Side-chain substitutions in a minibinder against DsbD

The target is the thiol:disulfide interchange protein DsbD from Bacteroidales: MKRLLILTAILTLMVGAANSQVLKPVKWQISFKKVSEGVYDIICKATIESGWHLYDTKLPENGPLPTTFNLDEDETKDIELVGEFKATTEAKTEKSEAFNMELKYFEGTVTFVQRVKLKKDKAKLVGYVEYMSCSGGQCIPPAEEEFEFELTK

The starting design is a helical minibinder of 67 residues: EPEFKSWRDLKIRMNDFFYELVEENPLSDKKANELFLQMWKAFRALQAGDITYKEYLEIMERLAAEQ

Co-folded model of the target and the binder:
């Protein structure tokens, strides 16, 4: 009885819920730069609130979510990812008590770059950067920063 | 009748569920963080194939009930 009422209330709230207390300690500016015909760099600049850490693109297993570059496969056709998504600066290392491991992170500002190649003269690029951030022992759940670009060779 | 469309969708639903629980229950920052990390561990175990979707939902229900 009590568990059924809890599940029912949770499902109802999830359907109609718009209430978010999400802290947004990381702000993104995502843009693109043409490198050559049909080749672009997607430039993802993060500005990180004082006291917060944004994790790098490669972390140990069972750690926080690494920062990733993701295509929306339903909305994105004719785009190929070229090379790795990686930061233009070196990460710092911390010993995380929450995860009991060494984690690579950034503070202040950091820029990540993903190269893409168009398979056709024109392609729509719909995607998102997914990331996780912590301040001391407090972590927020994974967040997404969405973007949409129309690119031409 | 459990269903999910994608890993991305399931992760968003887990996040929404976490925030609703924390808003409805006066948890300390330490307790809220412990709850999130346990939910995250279950999500990663599901992705790895170590548990089934039914087992994942049972874990989420158990974690919510323990608040």
């Amino acid at each position: 009885m009590k568990r059924l009422l809890i599940l029912t209330a949770i499902l109802t709230l999830m359907v109609g819920a718009a209430n978010s207390q999400v802290l947004k300690p990381v702000k993104w500016q995502i843009s693109f730069k043409k490198v050559s015909e049909g080749v672009y760099d997607i430039i993802c600049k993060a500005t990180i609130e004082s006291g917060w850490h944004l994790y790098d693109t490669k972390l140990p297993e069972n750690g926080p979510l690494p920062t990733t570059f993701n295509l929306d496969e339903d909305e994105t056709k004719d785009i190929e990812l070229v090379g790795e998504f990686k930061a233009t600066t070196e990460a710092k290392t911390e010993k995380s008590e929450a995860f009991n491991m060494e984690l690579k992170y950034f503070e202040g500002t950091v820029t990540f770059v993903q190269r893409v190649k168009l398979k056709k003269d024109k392609a729509k690029l719909v995607g998102y950067v997914e990331y996780m951030s912590c301040s001391g022992g407090q972590c927020i759940p994974p967040a997404e920063e969405e973007f949409e670009f129309e690119l031409t060779k | 009748e459990p269903e999910f469309k994608s890993w991305r969708d399931l992760k968003i639903r887990m996040n929404d569920f976490f925030y609703e629980l924390v808003e409805e229950n006066p948890l300390s920052d330490k307790k809220a963080n412990e709850l999130f990390l346990q939910m995250w561990k279950a999500f990663r175990a599901l992705q790895a194939g170590d548990i089934t979707y039914k087992e994942y939902l049972e874990i989420m229900e158990r974690l919510a009930a323990e608040q």

The site on DsbD combines a nonpolar surface (Leu65, Phe99, Met132, Pro141 and Pro142), an acidic patch on its strands (Glu130, Glu144 and Glu146), and loops with backbone available for hydrogen bonding. All structures and binding outcomes here are computed predictions, not measurements. Each mutant is built on and compared with the current lead, the best design so far.

Mutant 1. With phenylalanine in place of Asn15, predicted binding is reduced. In the binder's first helix, Asn15 rests against target Pro141 and hydrogen-bonds to the backbone of Pro142. A phenyl ring cannot make that bond, which may explain the loss, though the mutant cannot be placed reliably on the target.

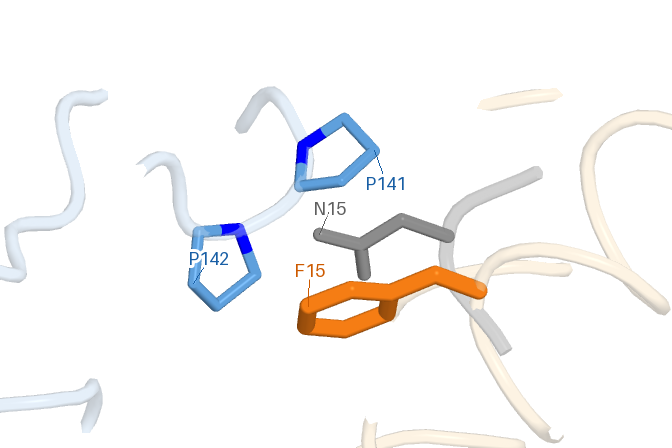
Phenylalanine in place of Asn15 near target Pro141 and Pro142, with the old side chain gray, the new one orange and target residues blue. Only one of the repeated predictions is pictured each time, with dashes for its possible hydrogen bonds; the description keeps to bonds found in a majority of the models.

Mutant 2. For phenylalanine in place of Leu37, the prediction is weaker binding than the current lead. Leu37, in the second helix, nestles against target Ala98 and Phe99. The mutant has no dependable modelled position, so a poor fit of the larger ring is only an inference. The starting design stays.

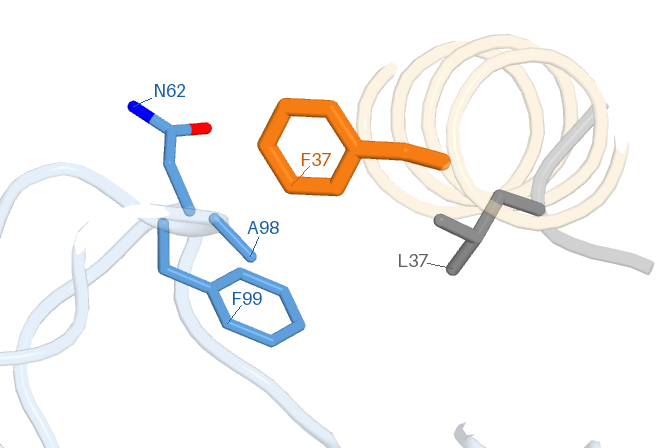
Phenylalanine in place of Leu37, with target Asn62, Ala98 and Phe99.

Mutant 3. Arginine in place of Lys11, with glutamine in place of Asp50, makes a stronger binder by the model's reckoning. Like the lysine, Arg11 in the first helix touches target Pro142 and forms a salt bridge with Glu130. It adds a bridge to Glu144 and a hydrogen bond to the Pro142 backbone, plausibly because its broad guanidinium group can serve several partners. Binder loop position 50, previously without steady contact, now grazes target Glu61 and Asn62 as the binder shifts. Arginine's share of the gain is not isolated, and both substitutions are carried forward.

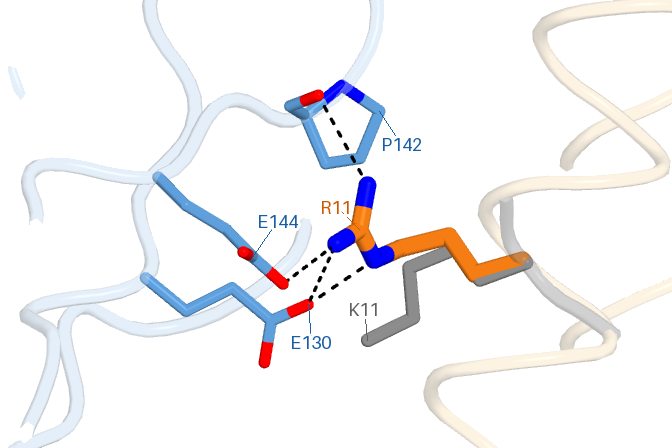
Arginine in place of Lys11, with target Glu130, Pro142 and Glu144 and the old binder laid onto the new pose.

Mutant 4. With glutamate in place of Pro26 and asparagine in place of Trp40, predicted affinity comes out far ahead of the current lead. Loop position 26 has no lasting target contact in either form. In the second helix, Asn40 keeps tryptophan's hydrogen bond to the backbone of target Gly63 but gives up its packing against Pro64, Leu65, Phe99, Met132 and Pro142. The binder resettles, its Phe43 reaching target Leu65 and its Arg44 bonding to the backbone of target Pro60. Removing the bulky ring may let the helix seat better, although the loop change could also contribute. Both substitutions are kept.

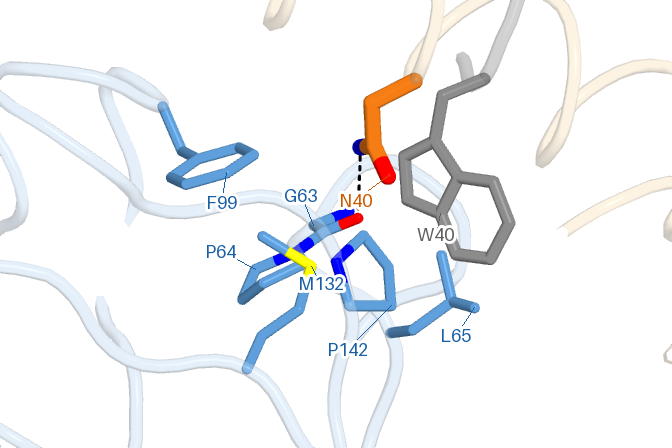
Asparagine in place of Trp40, with target Gly63, Pro64, Leu65, Phe99, Met132 and Pro142.

Mutant 5. With histidine in place of Ile12, binding is expected to fall. The isoleucine, in the first helix, only brushes target Glu144, whereas histidine lies against it and donates a hydrogen bond. These added contacts do not explain the decline, and Ile12 stays.

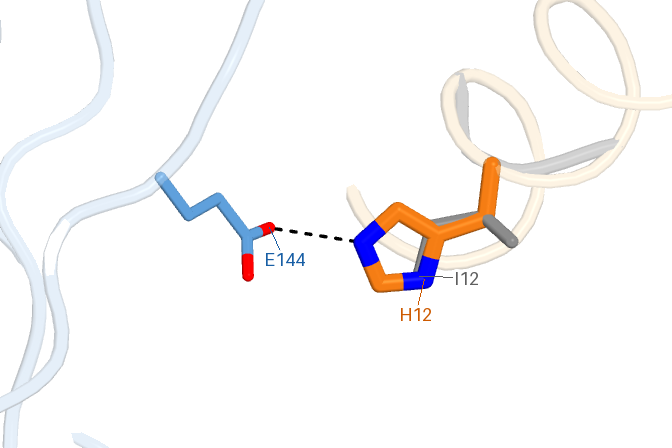
Histidine in place of Ile12, with target Glu144 and the old binder laid onto the new pose.

Mutant 6. For glutamate in place of Asp16, the computed call is roughly unchanged binding. Asp16, in the first helix, touches target Met14, while the longer glutamate finds no steady partner. That contact therefore seems to matter little. The current lead keeps its aspartate.

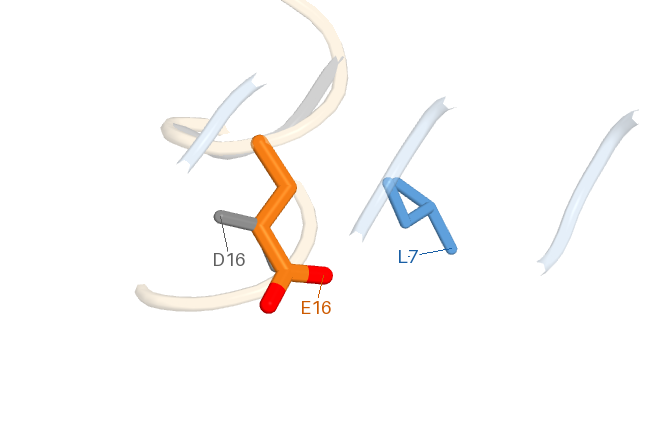
Glutamate in place of Asp16, with target Leu7.

Mutant 7. Phenylalanine in place of Asn15, with glycine in place of Glu20, gives a far weaker binder in the model's estimate. No trustworthy complex emerges. Phenylalanine again cannot supply the bond to the target Pro142 backbone. Binder Glu20 has no steady contact to lose, but glycine could loosen the first helix and compound the damage.

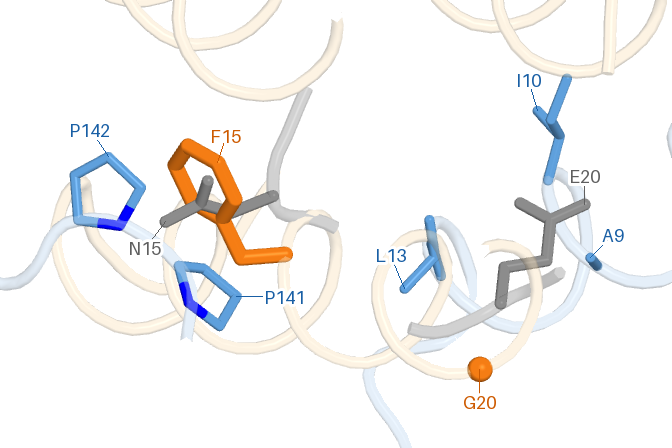
Phenylalanine in place of Asn15 and glycine in place of Glu20, with target Ala9, Ile10, Leu13, Pro141 and Pro142.

Mutant 8. With tryptophan in place of Arg44, modelled affinity falls far behind the current lead. From the second helix, Arg44 hydrogen-bonds to the backbone of target Pro60, Glu61 and Gly63 and leans on Leu65. The mutant's placement is uncertain, but a rigid indole is unlikely to reproduce the network made by a flexible side chain rich in hydrogen-bond donors.

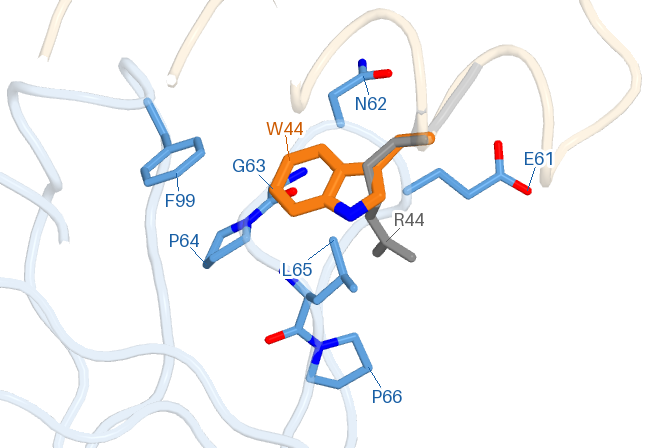
Tryptophan in place of Arg44, laid onto the earlier design's pose, with target Glu61 through Pro66 and Phe99.

Mutant 9. With tryptophan in place of Asp16 and methionine in place of Leu37, predicted binding drops sharply. In the current lead, Asp16 meets target Met14, and Leu37 meets target Ala98 and Phe99. The mutant yields no convincing arrangement to compare. Added bulk at position 16, loss of leucine's branched shape at 37, or both could be responsible.

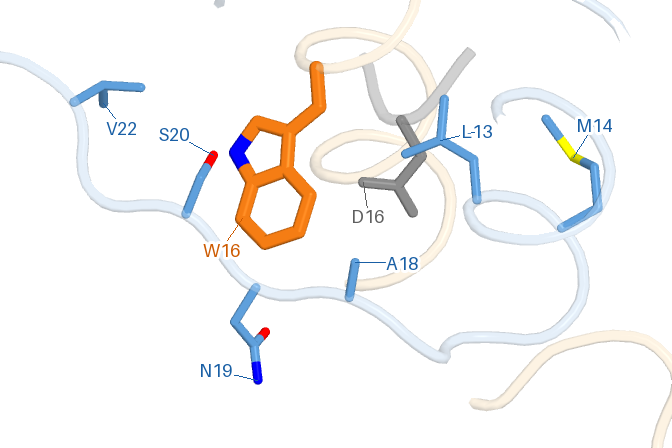
Tryptophan in place of Asp16, with target Leu13, Met14, Ala18, Asn19, Ser20 and Val22.

Mutant 10. For valine in place of Phe18, the prediction is much weaker binding. Phe18 extends from the first helix onto target Pro141, a favorable pairing of aromatic and proline rings. The model cannot settle where the mutant sits. Valine may be too short to reach the proline, and its branching near the backbone suits helices poorly.

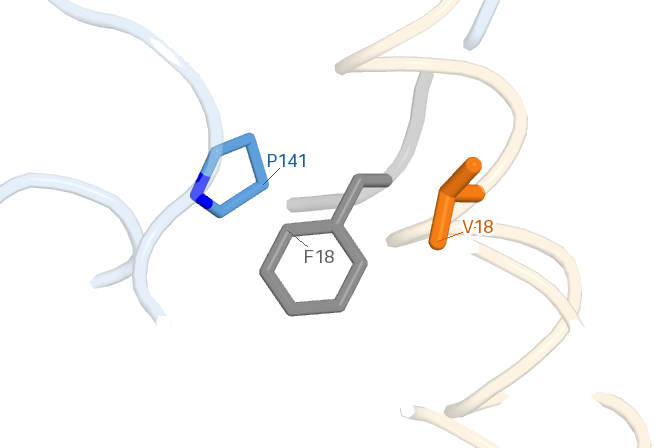
Valine in place of Phe18, with target Pro141.

Mutant 11. Lysine in place of Phe17, with valine in place of Leu57, is a far weaker binder by the model's reckoning. Phe17, in the first helix, lies against target Ile10, while Leu57, in the third, has no stable target contact. The mutant's contacts cannot be read reliably. Losing nonpolar bulk at either position might disturb the binder's own packing, but the effects cannot be separated.

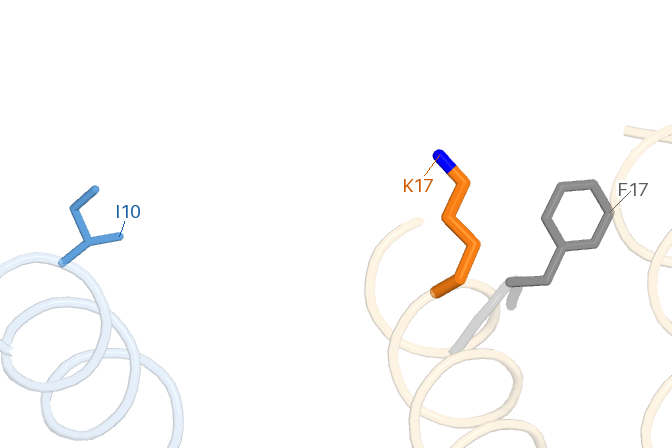
Lysine in place of Phe17, with target Ile10.

Mutant 12. With isoleucine in place of Asn40, computed affinity comes out ahead of the current lead. The hydrogen bond to target Gly63 gives way to nonpolar contact with Leu65, Phe99, Met132 and Pro142. The binder also shifts, bringing its Met14 onto target Pro142, its Phe36 onto Ile140 and its Leu37 onto Cys139. Isoleucine appears to match this greasy surface without tryptophan's bulk, and it is carried forward.

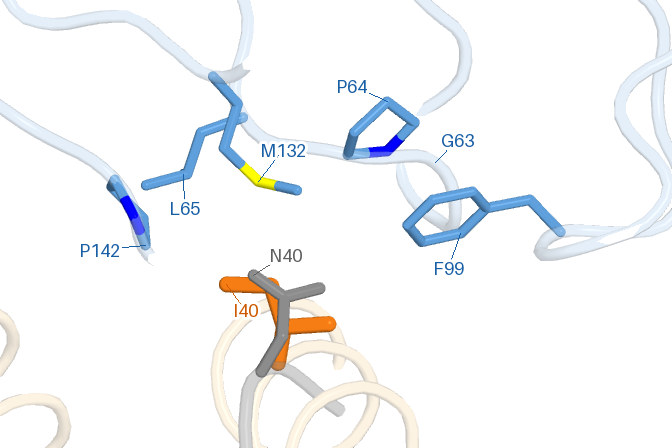
Isoleucine in place of Asn40, with target Gly63, Pro64, Leu65, Phe99, Met132 and Pro142.

Mutant 13. With arginine in place of Asn33 and alanine in place of the binder's Glu61, modelled binding is reduced. Asn33, in the second helix, hydrogen-bonds to the backbone of target Gly137 and Cys139 and touches Gln138. Arginine retains only the Gln138 contact, and binder Phe36 and Leu37 slip off target Cys139. Position 61, in the third helix, has no steady contact before or after, so the lost backbone bonds are the likelier cause, though not an isolated one.

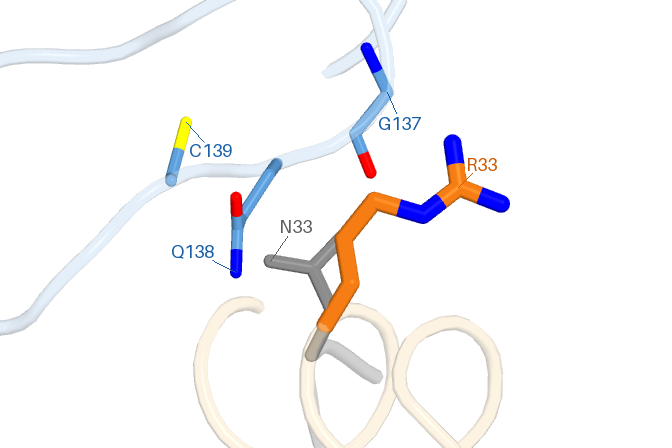
Arginine in place of Asn33, with target Gly137, Gln138 and Cys139.

Mutant 14. For leucine in place of both Phe17 and Phe18, the computed call is about the same binding. Position 17 no longer has a steady target contact in the current lead, and leucine adds none. Although the binder shifts, Leu18 maintains the contact with target Pro141. Set beside the valine result, this suggests that position 18 needs nonpolar reach more than aromaticity. Both phenylalanines stay.

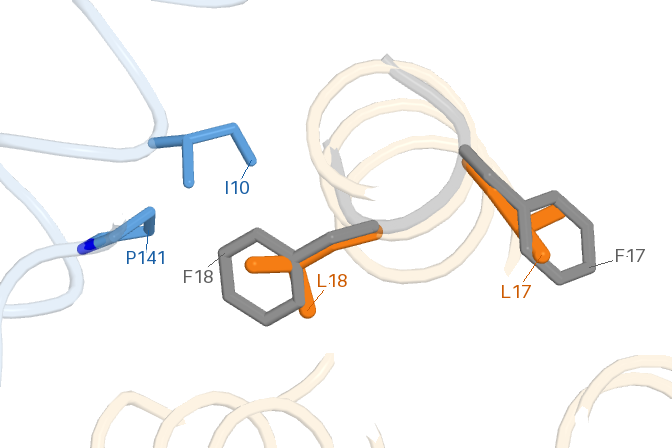
Leucine in place of Phe17 and Phe18, with target Ile10 and Pro141 and the old binder laid onto the new pose.

Mutant 15. Histidine in place of Leu37 makes a far weaker binder in the model's estimate. Histidine still meets target Ala98 and Phe99 but loses Cys139. Binder Met14 also parts from target Pro142, and binder Phe36 from target Ile140. A flat, polar ring probably fits badly where leucine's branched hydrocarbon sits, unsettling the neighboring packing.

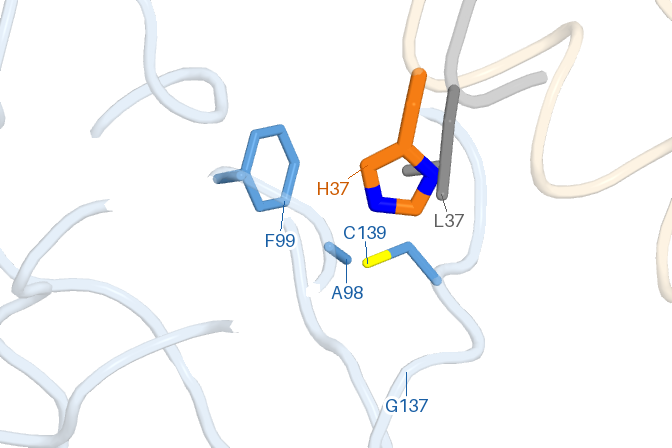
Histidine in place of Leu37, with target Ala98, Phe99, Gly137 and Cys139.

Mutant 16. With phenylalanine in place of Asn15 and serine in place of Asn33, predicted affinity lands far behind the current lead. Both asparagines bond to target backbone, Asn15 at Pro142 and Asn33 at Gly137 and Cys139. The mutant's binding geometry is unresolved. Serine may be too short to stand in, but phenylalanine at 15 is already unfavorable alone, so serine's part is unknown.

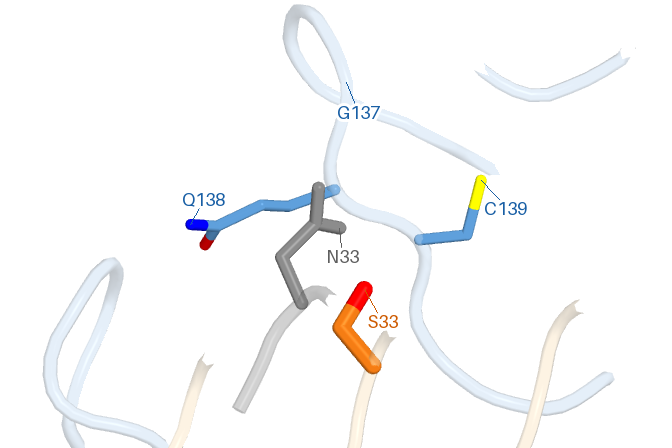
Serine in place of Asn33, with target Gly137, Gln138 and Cys139.

The best design overall is mutant 12: EPEFKSWRDLRIRMNDFFYELVEENELSDKKANELFLQMIKAFRALQAGQITYKEYLEIMERLAAEQ

It carries arginine in place of Lys11, glutamate in place of Pro26, isoleucine in place of Trp40 and glutamine in place of Asp50. It is predicted to bind far better than the start, and its interface is modelled with confidence.

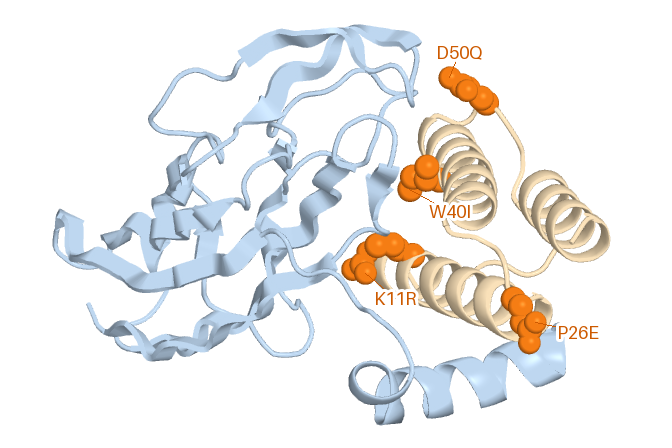
The final complex, with the target pale blue, the binder pale orange and side chains that differ from the start as orange spheres.

Against this target, the predictions favor positive charge facing the acidic strands. Binder Arg8 pairs with target Asp72, Glu144 and Glu146, and binder Arg11 with Glu130 and Glu144, although position 8 is never varied and Arg11 arrives with another substitution. They also favor side chains that hydrogen-bond to target backbone: asparagine at binder positions 15 and 33, and arginine at 44.

For the nonpolar surface, the predictions favor a close fit: leucine at binder position 37, isoleucine at 40, and phenylalanine or leucine at 18, alongside the untested Phe36. They argue against rings at 15, 37 and 44, valine at 18, and histidine at 12, where even an added hydrogen bond comes with weaker predicted binding.